# Ranking antibody Fv variants against a DUF4314 domain-containing protein

The target is a DUF4314 domain-containing protein: MDAKIFNNLKIIYPVGTKVRLVKMDDPHPVPKGTLGTVIGVDDIGSLLVKWENGSCLNVLYGIDIVEKVK

The starting Fv, numbered sequentially along each chain: VH: QVQLQQSGPRLVRPSQTLSLTCAISGDSISSSSALWSWIRQSPSRGLEWLGRTYYFSSWNNEYAVSVKSRITVNPDTSRNQFTLQLNSVTPEDTALYYCARLGILGRSAVFDYWGQGTLVTVSS VL: QSALTQPASVSGSPGQSITISCTGTSSNIGGLHPVTWYQQHPDKAPKVLLYYNSKRPSGVSSRFSGSKSGNTASLTISGLQAEDQADYHCSSSSTGTPRVFGGGTKLTVL

The predicted pose of the binder on its target:
């Protein structure tokens, strides 16, 4: 994980940022292509996301991949 | 296996500095997936997070507002350990002090490894 | 300032079920921040009991379960046993934060 990104995640992904899931390393992932809204960043560098499919799985930055959308 | 071993004096006089050391084995203090923390426990306040040090490209520190003016947490990469210094102590700082690793389990942050605890008494 | 609120004590008899609550705000538990529960026996450091609201680490009995709704997380212990007598702490991060803890709950098994 890039520590500069960890320190700046709130700036890069402010609350309200729309994202699409690209890749999630999880046994039961949010499906690729699912849209969500960032609602925060936690202290381990994960994005707290409300996904449109109802999932609340966070995004582990540096492991999972999302892209911004609008 | 990760182990955290604490050391330091257990009796400190008011107005002095409380100093504790946490030695790490089985992990590196420079691990980018861990934050190295100090937590204290007292009957009146329960568990209270004090501060942490961690390495993401550079060393970073964060401290609880309640102690921010008096606390320093320093890494020592050559000895793979980190320290707590709490200045100007009063009897209100009497507590059981733990060092702990905040790590990742699944998708959440947890304090997964704790030192043995050091009961520090601040008394004249 | 907002802390996580737990009952100070709870009691139950062997074989019963009990629930320990942990209430926060929209800046922590209500804002999708994962909740971790720690069990602490006397003279021991806390250990992870549940993580990510309800998940059990290896070696933790299925008698321990967790849930979260709105601003409140709950730890339920079914089939209460004498060794469950301990302190229980909830924890979360919050918006803009370091870590926060609940005040702790002392469970007595009668």
């Amino acid at each position: 994980m890039d520590a500069k990104i960890f320190n700046n995640l709130k700036i890069i992904y402010p609350v309200g940022t729309k994202v699409r899931l690209v890749k999630m390393d999880d046994p039961h992932p949010v499906p690729k292509g699912t849209l969500g809204t960032v609602i925060g960043v936690d202290d381990i560098g994960s994005l707290l996301v409300k996904w449109e499919n109802g999932s609340c799985l966070n995004v582990l930055y540096g492991i999972d991949i999302v892209e911004k959308v609008k | 296996q990760v182990q955290l071993q604490q050391s330091g004096p257990r009796l400190v006089r008011p107005s002095q500095t409380l100093s504790l050391t946490c030695a790490i084995s089985g992990d590196s203090i420079s691990s980018s997936s861990a934050l190295w923390s100090w937590i204290r426990q007292s009957p009146s306040r329960g568990l209270e997070w004090l501060g942490r040090t961690y390495y993401f490209s550079s060393w970073n520190n964060e401290y609880a507002v309640s102690v921010k003016s008096r606390i320093t947490v320093n890494p020592d990469t050559s000895r793979n350990q980190f320290t707590l210094q709490l200045n100007s102590v009063t009897p209100e700082d009497t507590a059981l002090y733990y060092c702990a690793r905040l790590g990742i389990l699944g998708r959440s942050a947890v304090f997964d490894y704790w030192g043995q605890g050091t009961l520090v008494t601040v008394s004249s | 300032q907002s802390a996580l609120t737990q009952p100070a004590s709870v009691s139950g008899s062997p074989g019963q079920s009990i629930t320990i609550s942990c209430t926060g705000t929209s800046s922590n538990i209500g804002g999708l921040h994962p909740v971790t529960w720690y069990q602490q026996h006397p003279d021991k450091a806390p250990k992870v009991l549940l993580y990510y609201n309800s998940k059990r680490p290896s070696g933790v009995s299925s008698r321990f379960s967790g849930s979260k709704s709105g601003n409140t997380a709950s730890l339920t212990i079914s089939g209460l046993q004498a060794e469950d007598q301990a302190d229980y702490h909830c924890s979360s991060s919050s918006t803009g934060t370091p870590r926060v803890f609940g005040g702790g709950t002392k469970l007595t098994v009668l």

All structures and binding outcomes here are computational predictions, and none has been measured.

## 1. VH R107N

VH Arg107, in CDR-H3, forms salt bridges with target Asp26 and Asp64 and lies against Met24, Asp26 and Leu60. It also hydrogen-bonds to the target's Asp25 backbone and to Asn58. Asparagine here is expected to reduce affinity, so the starting Fv remains the parent sequence, on which the next edit is made. The variant cannot be placed reliably on the target, but a short, neutral amide probably lacks the reach and charge to engage those aspartates.

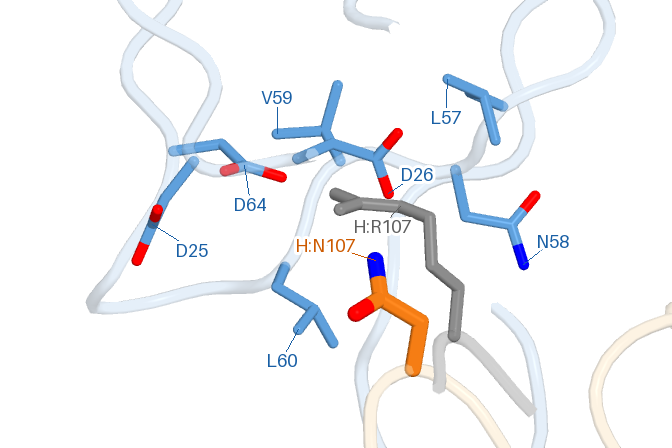
VH R107N, with the old side chain in gray, the new one in orange and target residues, including Asp26, Asn58 and Asp64, in blue. Each close-up shows one of several predicted models, with close polar atoms joined by dashes; the discussion ignores those that don't recur across predictions.

## 2. VH L102N

VH Leu102, also in CDR-H3, only grazes target Ile44. Changing it to asparagine leaves predicted affinity about the same, and the edit is not kept. The asparagine brushes target Asp43, and VL Ser93 now rests against that same residue. Neither side chain at VH 102 appears to contribute much.

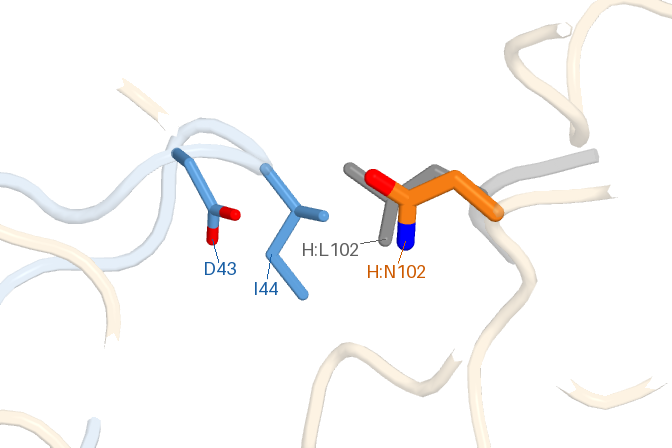
VH L102N beside target Asp43 and Ile44.

## 3. VH L35S

Serine replaces VH Leu35, a CDR-H1 residue with no consistent target contact. The edit is expected to reduce affinity and is dropped. No dependable binding pose emerges, and the contacts do not explain the loss. The leucine may help support the surrounding loops in a way a small polar residue cannot.

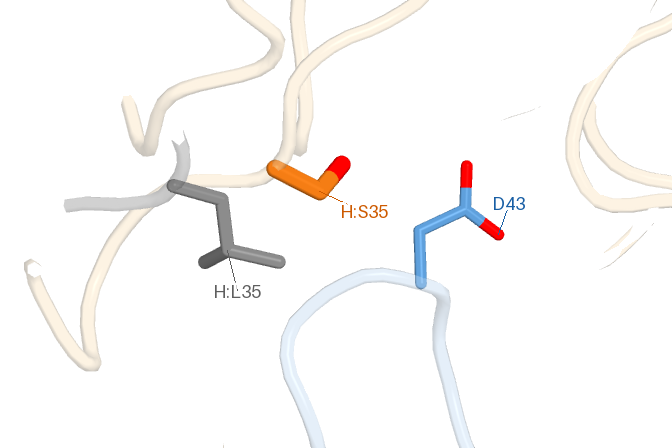
VH L35S, shown with target Asp43.

## 4. VH R107T

This design puts threonine in place of VH Arg107, the partner of target Asp26 and Asp64. Predicted affinity falls, and the parent sequence stands. The variant's position on the target is uncertain. Threonine can hydrogen-bond, but its hydroxyl sits close to the backbone and is presumably a poor substitute for a positive charge on a long side chain.

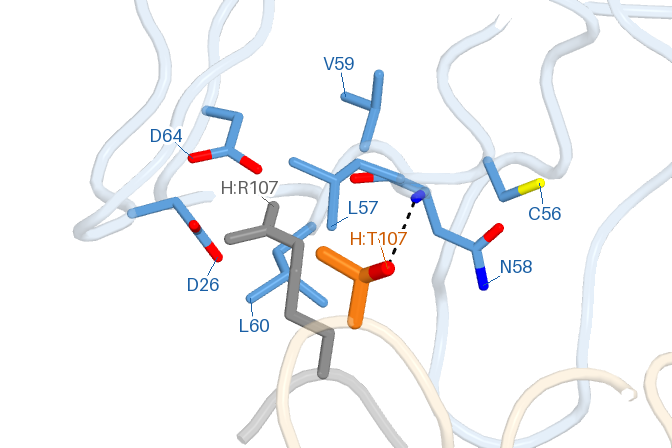
VH R107T among target residues including Asp26, Asn58, Leu60 and Asp64.

## 5. VL S93K

VL Ser93, in CDR-L3, makes glancing contact with target Asp42 and Asp43. Lysine at this position is expected to reduce affinity, so the serine stays. The modelled complex is too uncertain to read contacts from. Although lysine complements the nearby acids, VH Arg52 and VL Arg99 already pair with target Asp43, and another long cation may crowd or repel them.

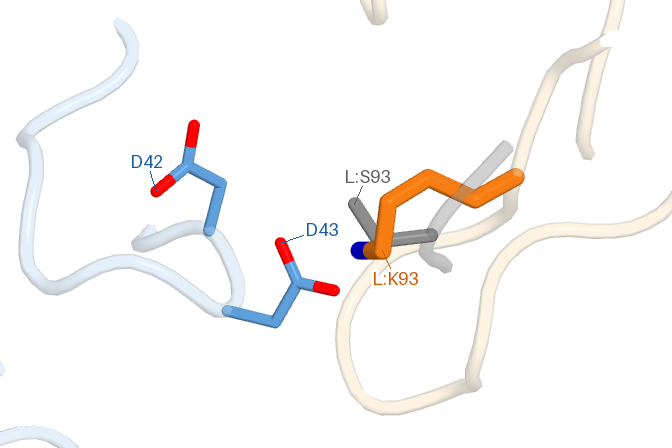
VL S93K next to target Asp42 and Asp43.

## 6. VL G31S

In CDR-L1, VL Gly31 lies just within reach of target Ile39 and Leu48. With serine here, affinity is expected to be essentially unchanged, and the parent sequence keeps its glycine. The serine finds no stable partner on the target, suggesting that a small side chain is tolerated but has little to do.

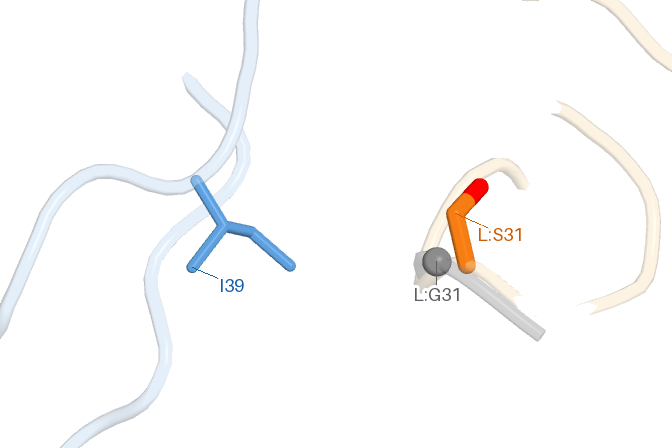
VL G31S near target Ile39.

## 7. VL K55R

VL Lys55, in CDR-L2, has no persistent contact with the target. Exchanging it for arginine is expected to enhance affinity, and this design becomes the parent sequence. The arginine forms a salt bridge with target Asp26, the Fv shifts on the target, and VH Ser32 gains a backbone-to-backbone hydrogen bond with target Met1. Since the charge is unchanged, the benefit probably comes from geometry: arginine reaches farther, and its flat guanidinium group pairs well with a carboxylate. The shift in pose may also contribute.

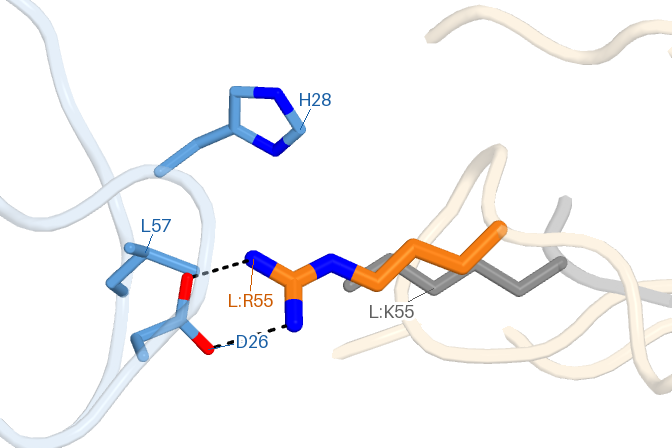
VL K55R with target Asp26, His28 and Leu57.

## 8. VH G106Y

Tyrosine replaces VH Gly106, which skims target Leu60 from CDR-H3. Predicted affinity holds about level, and the edit is not carried forward. The tyrosine lies against target Asp26 and hydrogen-bonds to it, while VH Phe56 gains a main-chain hydrogen bond with target Ala3. However, VL Arg55 loses its salt bridge to target Asp26, so the gains and the loss may roughly cancel.

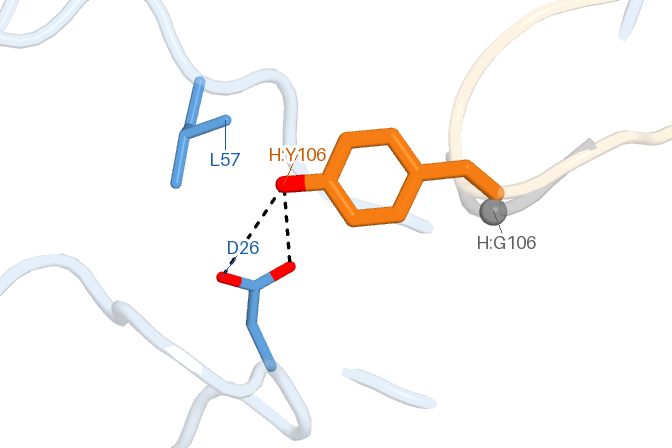
VH G106Y alongside target Asp26 and Leu57.

## 9. VH R107N

Asparagine is tried at VH 107 again, now with VL Arg55 present. The arginine it replaces still pairs with target Asp26 and Asp64 and rests on Met24 and Leu60. The expected result is a large reduction in affinity, and the edit is discarded. With no trustworthy pose the details are unknown, but VL Arg55 apparently cannot stand in for VH Arg107, even though they share an acidic partner.

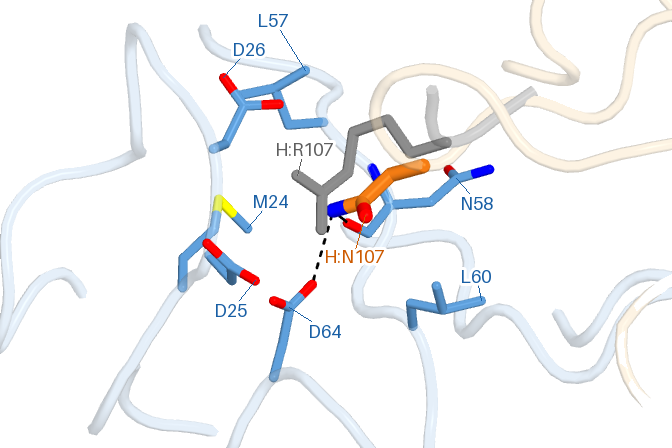
VH R107N with target residues including Met24, Asp26, Asn58 and Asp64.

## 10. VL L32N

VL Leu32, in CDR-L1, sits against target Ile39, Lys50 and Cys56. Asparagine here is expected to enhance affinity, and it joins VL K55R in the parent sequence. It keeps the contacts with target Ile39 and Cys56 but gives up Lys50. Elsewhere, VL Ser93 settles against target Asp43, and VH Ser32 loses its hydrogen bond to target Met1. These changes do not clearly explain the gain, though a compact polar side chain may suit the backbone of the neighbouring target strand better than leucine does.

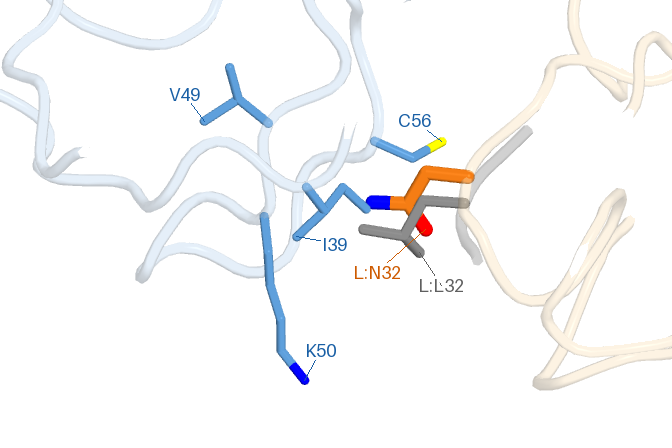
VL L32N facing target Ile39, Val49, Lys50 and Cys56.

## 11. VH R107G

Glycine removes the side chain of VH Arg107, which links target Asp26, Asn58 and Asp64 and covers Met24 and Leu60. Predicted affinity drops sharply, so the parent sequence is unchanged. The variant has no well-defined binding mode. Losing both charge and packing is the likely cause, perhaps compounded by a more flexible CDR-H3.

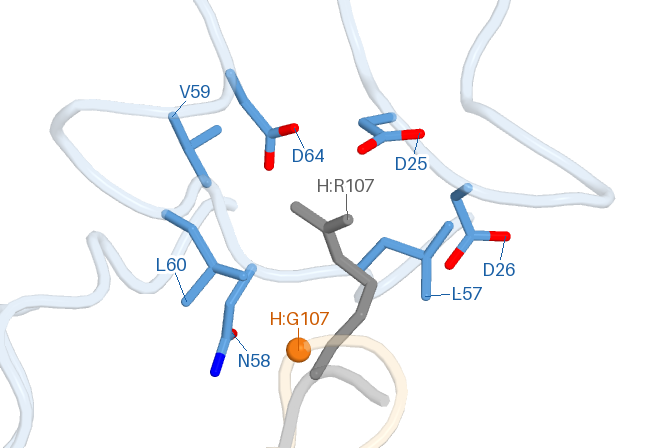
VH R107G amid target residues including Asp25, Asp26, Asn58 and Asp64.

## 12. VL G31F

Phenylalanine goes in at VL Gly31, which still makes only faint contact with target Ile39 and Leu48. This edit is expected to reduce affinity and is set aside. The ring does pack against both hydrophobic residues, so the contacts alone do not account for the result. Given that serine is tolerated, the ring's bulk may strain CDR-L1 or disturb its fit.

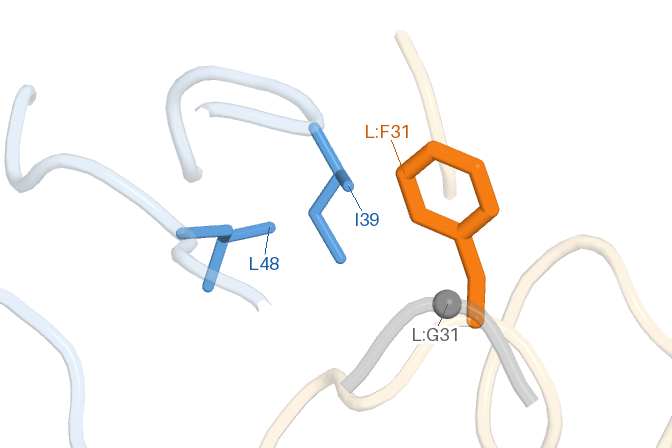
VL G31F beside target Ile39 and Leu48.

## 13. VH R107I

Here isoleucine replaces VH Arg107, whose partners include both the acidic Asp26 and Asp64 and the nonpolar Met24 and Leu60 of the target. A steep loss of affinity is predicted, and the arginine is retained. No reliable arrangement of the complex is found. Hydrophobic character alone seems insufficient: together with asparagine, threonine and glycine, this design suggests that the site needs arginine's combination of length, charge and hydrogen-bond donors.

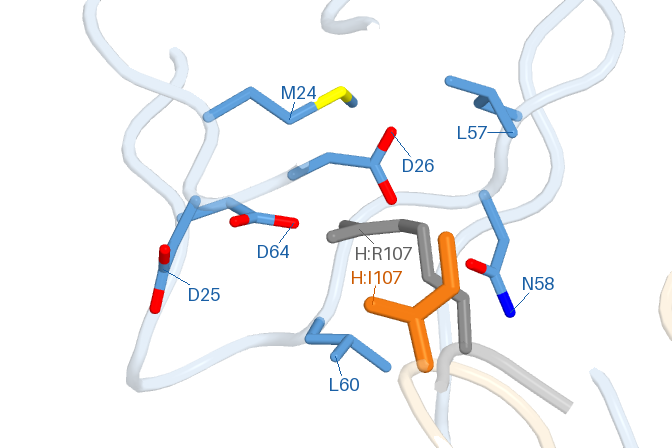
VH R107I laid onto the pose of the parent sequence, with target residues including Met24, Asp26, Leu60 and Asp64.

## 14. VH A109V

The methyl group of VH Ala109, in CDR-H3, rests on target Ile44. Enlarging this residue to valine is expected to reduce affinity greatly, so alanine stays. Valine touches the same target residue, and no lost contact explains the penalty. The space is probably tight, leaving a β-branched side chain to push against the target or distort its own loop.

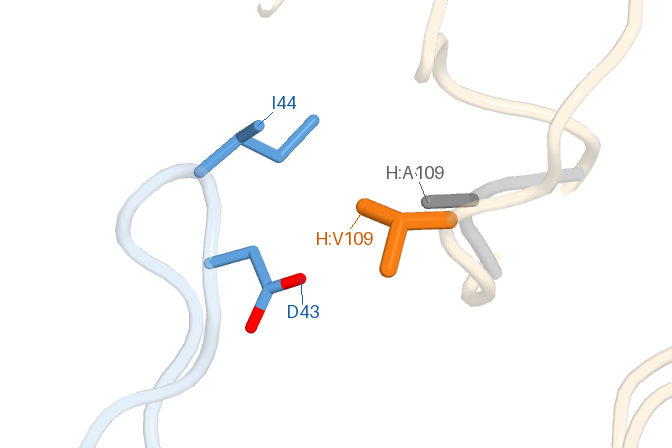
VH A109V with target Asp43 and Ile44.

## 15. VH I104L

VH Ile104, another CDR-H3 residue, also leans on target Ile44. Its isomer leucine is expected to enhance affinity, and the edit enters the parent sequence. The leucine only grazes target Ile44, while VH Phe56 gains contact with target Asp2. Moving the branch away from the backbone may ease crowding and let the Fv seat better, although the contacts do not establish this.

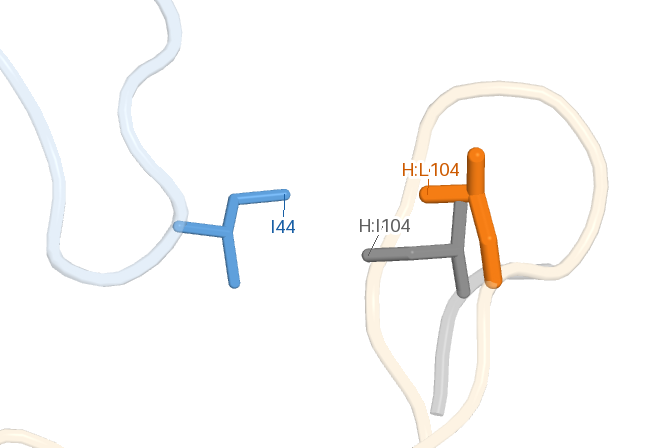
VH I104L next to target Ile44.

## 16. VL N32I

In the current parent sequence, VL Asn32 contacts target Ile39 and Cys56 and also hydrogen-bonds to the backbone of target Val49. Isoleucine here is expected to reduce affinity markedly and is not adopted. It packs against target Ile39, Leu48, Val49 and Cys56, but the hydrogen bond is gone. VL His33 loses contact with target Leu48, as does VL Pro98 with target Asp43, although VH Ser32 gains a hydrogen bond to the target's Met1 backbone. Asparagine ranks above both leucine and isoleucine, which suggests that meeting the strand's polar backbone matters more here than adding hydrophobic surface.

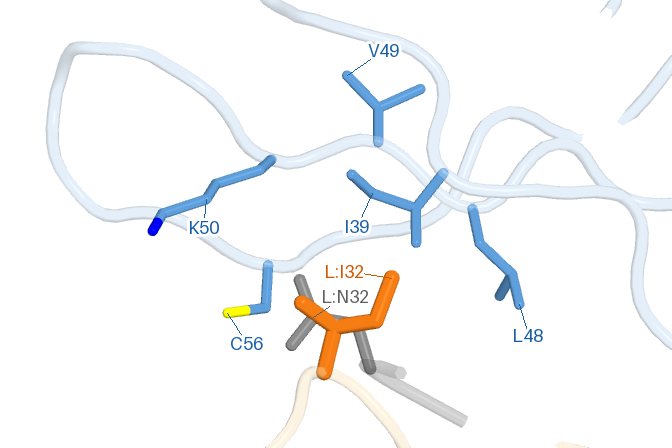
VL N32I with target Ile39, Leu48, Val49, Lys50 and Cys56.

## The resulting Fv and the target's preferences

The best-ranked Fv is design 15, which carries VH I104L and VL L32N/K55R. Its interface is modelled with confidence, and its predicted affinity is far higher than that of the starting Fv.

Its sequence is: VH: QVQLQQSGPRLVRPSQTLSLTCAISGDSISSSSALWSWIRQSPSRGLEWLGRTYYFSSWNNEYAVSVKSRITVNPDTSRNQFTLQLNSVTPEDTALYYCARLGLLGRSAVFDYWGQGTLVTVSS VL: QSALTQPASVSGSPGQSITISCTGTSSNIGGNHPVTWYQQHPDKAPKVLLYYNSRRPSGVSSRFSGSKSGNTASLTISGLQAEDQADYHCSSSSTGTPRVFGGGTKLTVL

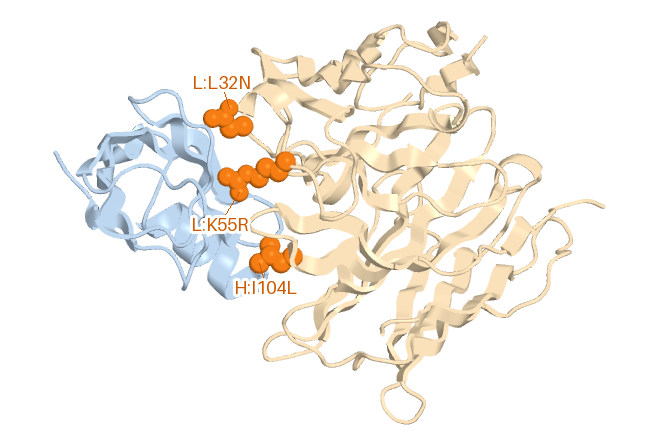
The whole complex, with the target in pale blue, the Fv in pale orange and the side chains from VH I104L and VL L32N/K55R as orange spheres.

Above all, the predictions favor well-placed arginines facing the target's acidic loops. VH Arg107 is the apparent anchor, pairing with target Asp26 and Asp64, hydrogen-bonding to Asp25 and Asn58, and lying against Met24, Leu57 and Leu60. VL Arg55 reinforces it at target Asp26, while VH Arg52 and VL Arg99, neither of them varied here, hold target Asp43.

Around these charges, the models favor polar groups that meet the target backbone: VL Asn32 at target Val49, and VL Tyr52 at target Cys56 and Asn58. Near target Ile44, they prefer a small alanine at VH 109 and leucine over isoleucine at VH 104. Further packing comes from VH Leu35 and Phe56 on the target's N-terminus, VL His33 on target Leu48, and VL Pro98 on target Asp43.

The predictions argue against replacing VH Arg107, shrinking VH Leu35 to serine, adding lysine at VL 93 or a bulky ring at VL 31, and placing β-branched hydrophobic residues at VH 109 or VL 32. On this surface, predicted affinity seems to depend more on how well a side chain fits than on how much of the target it touches.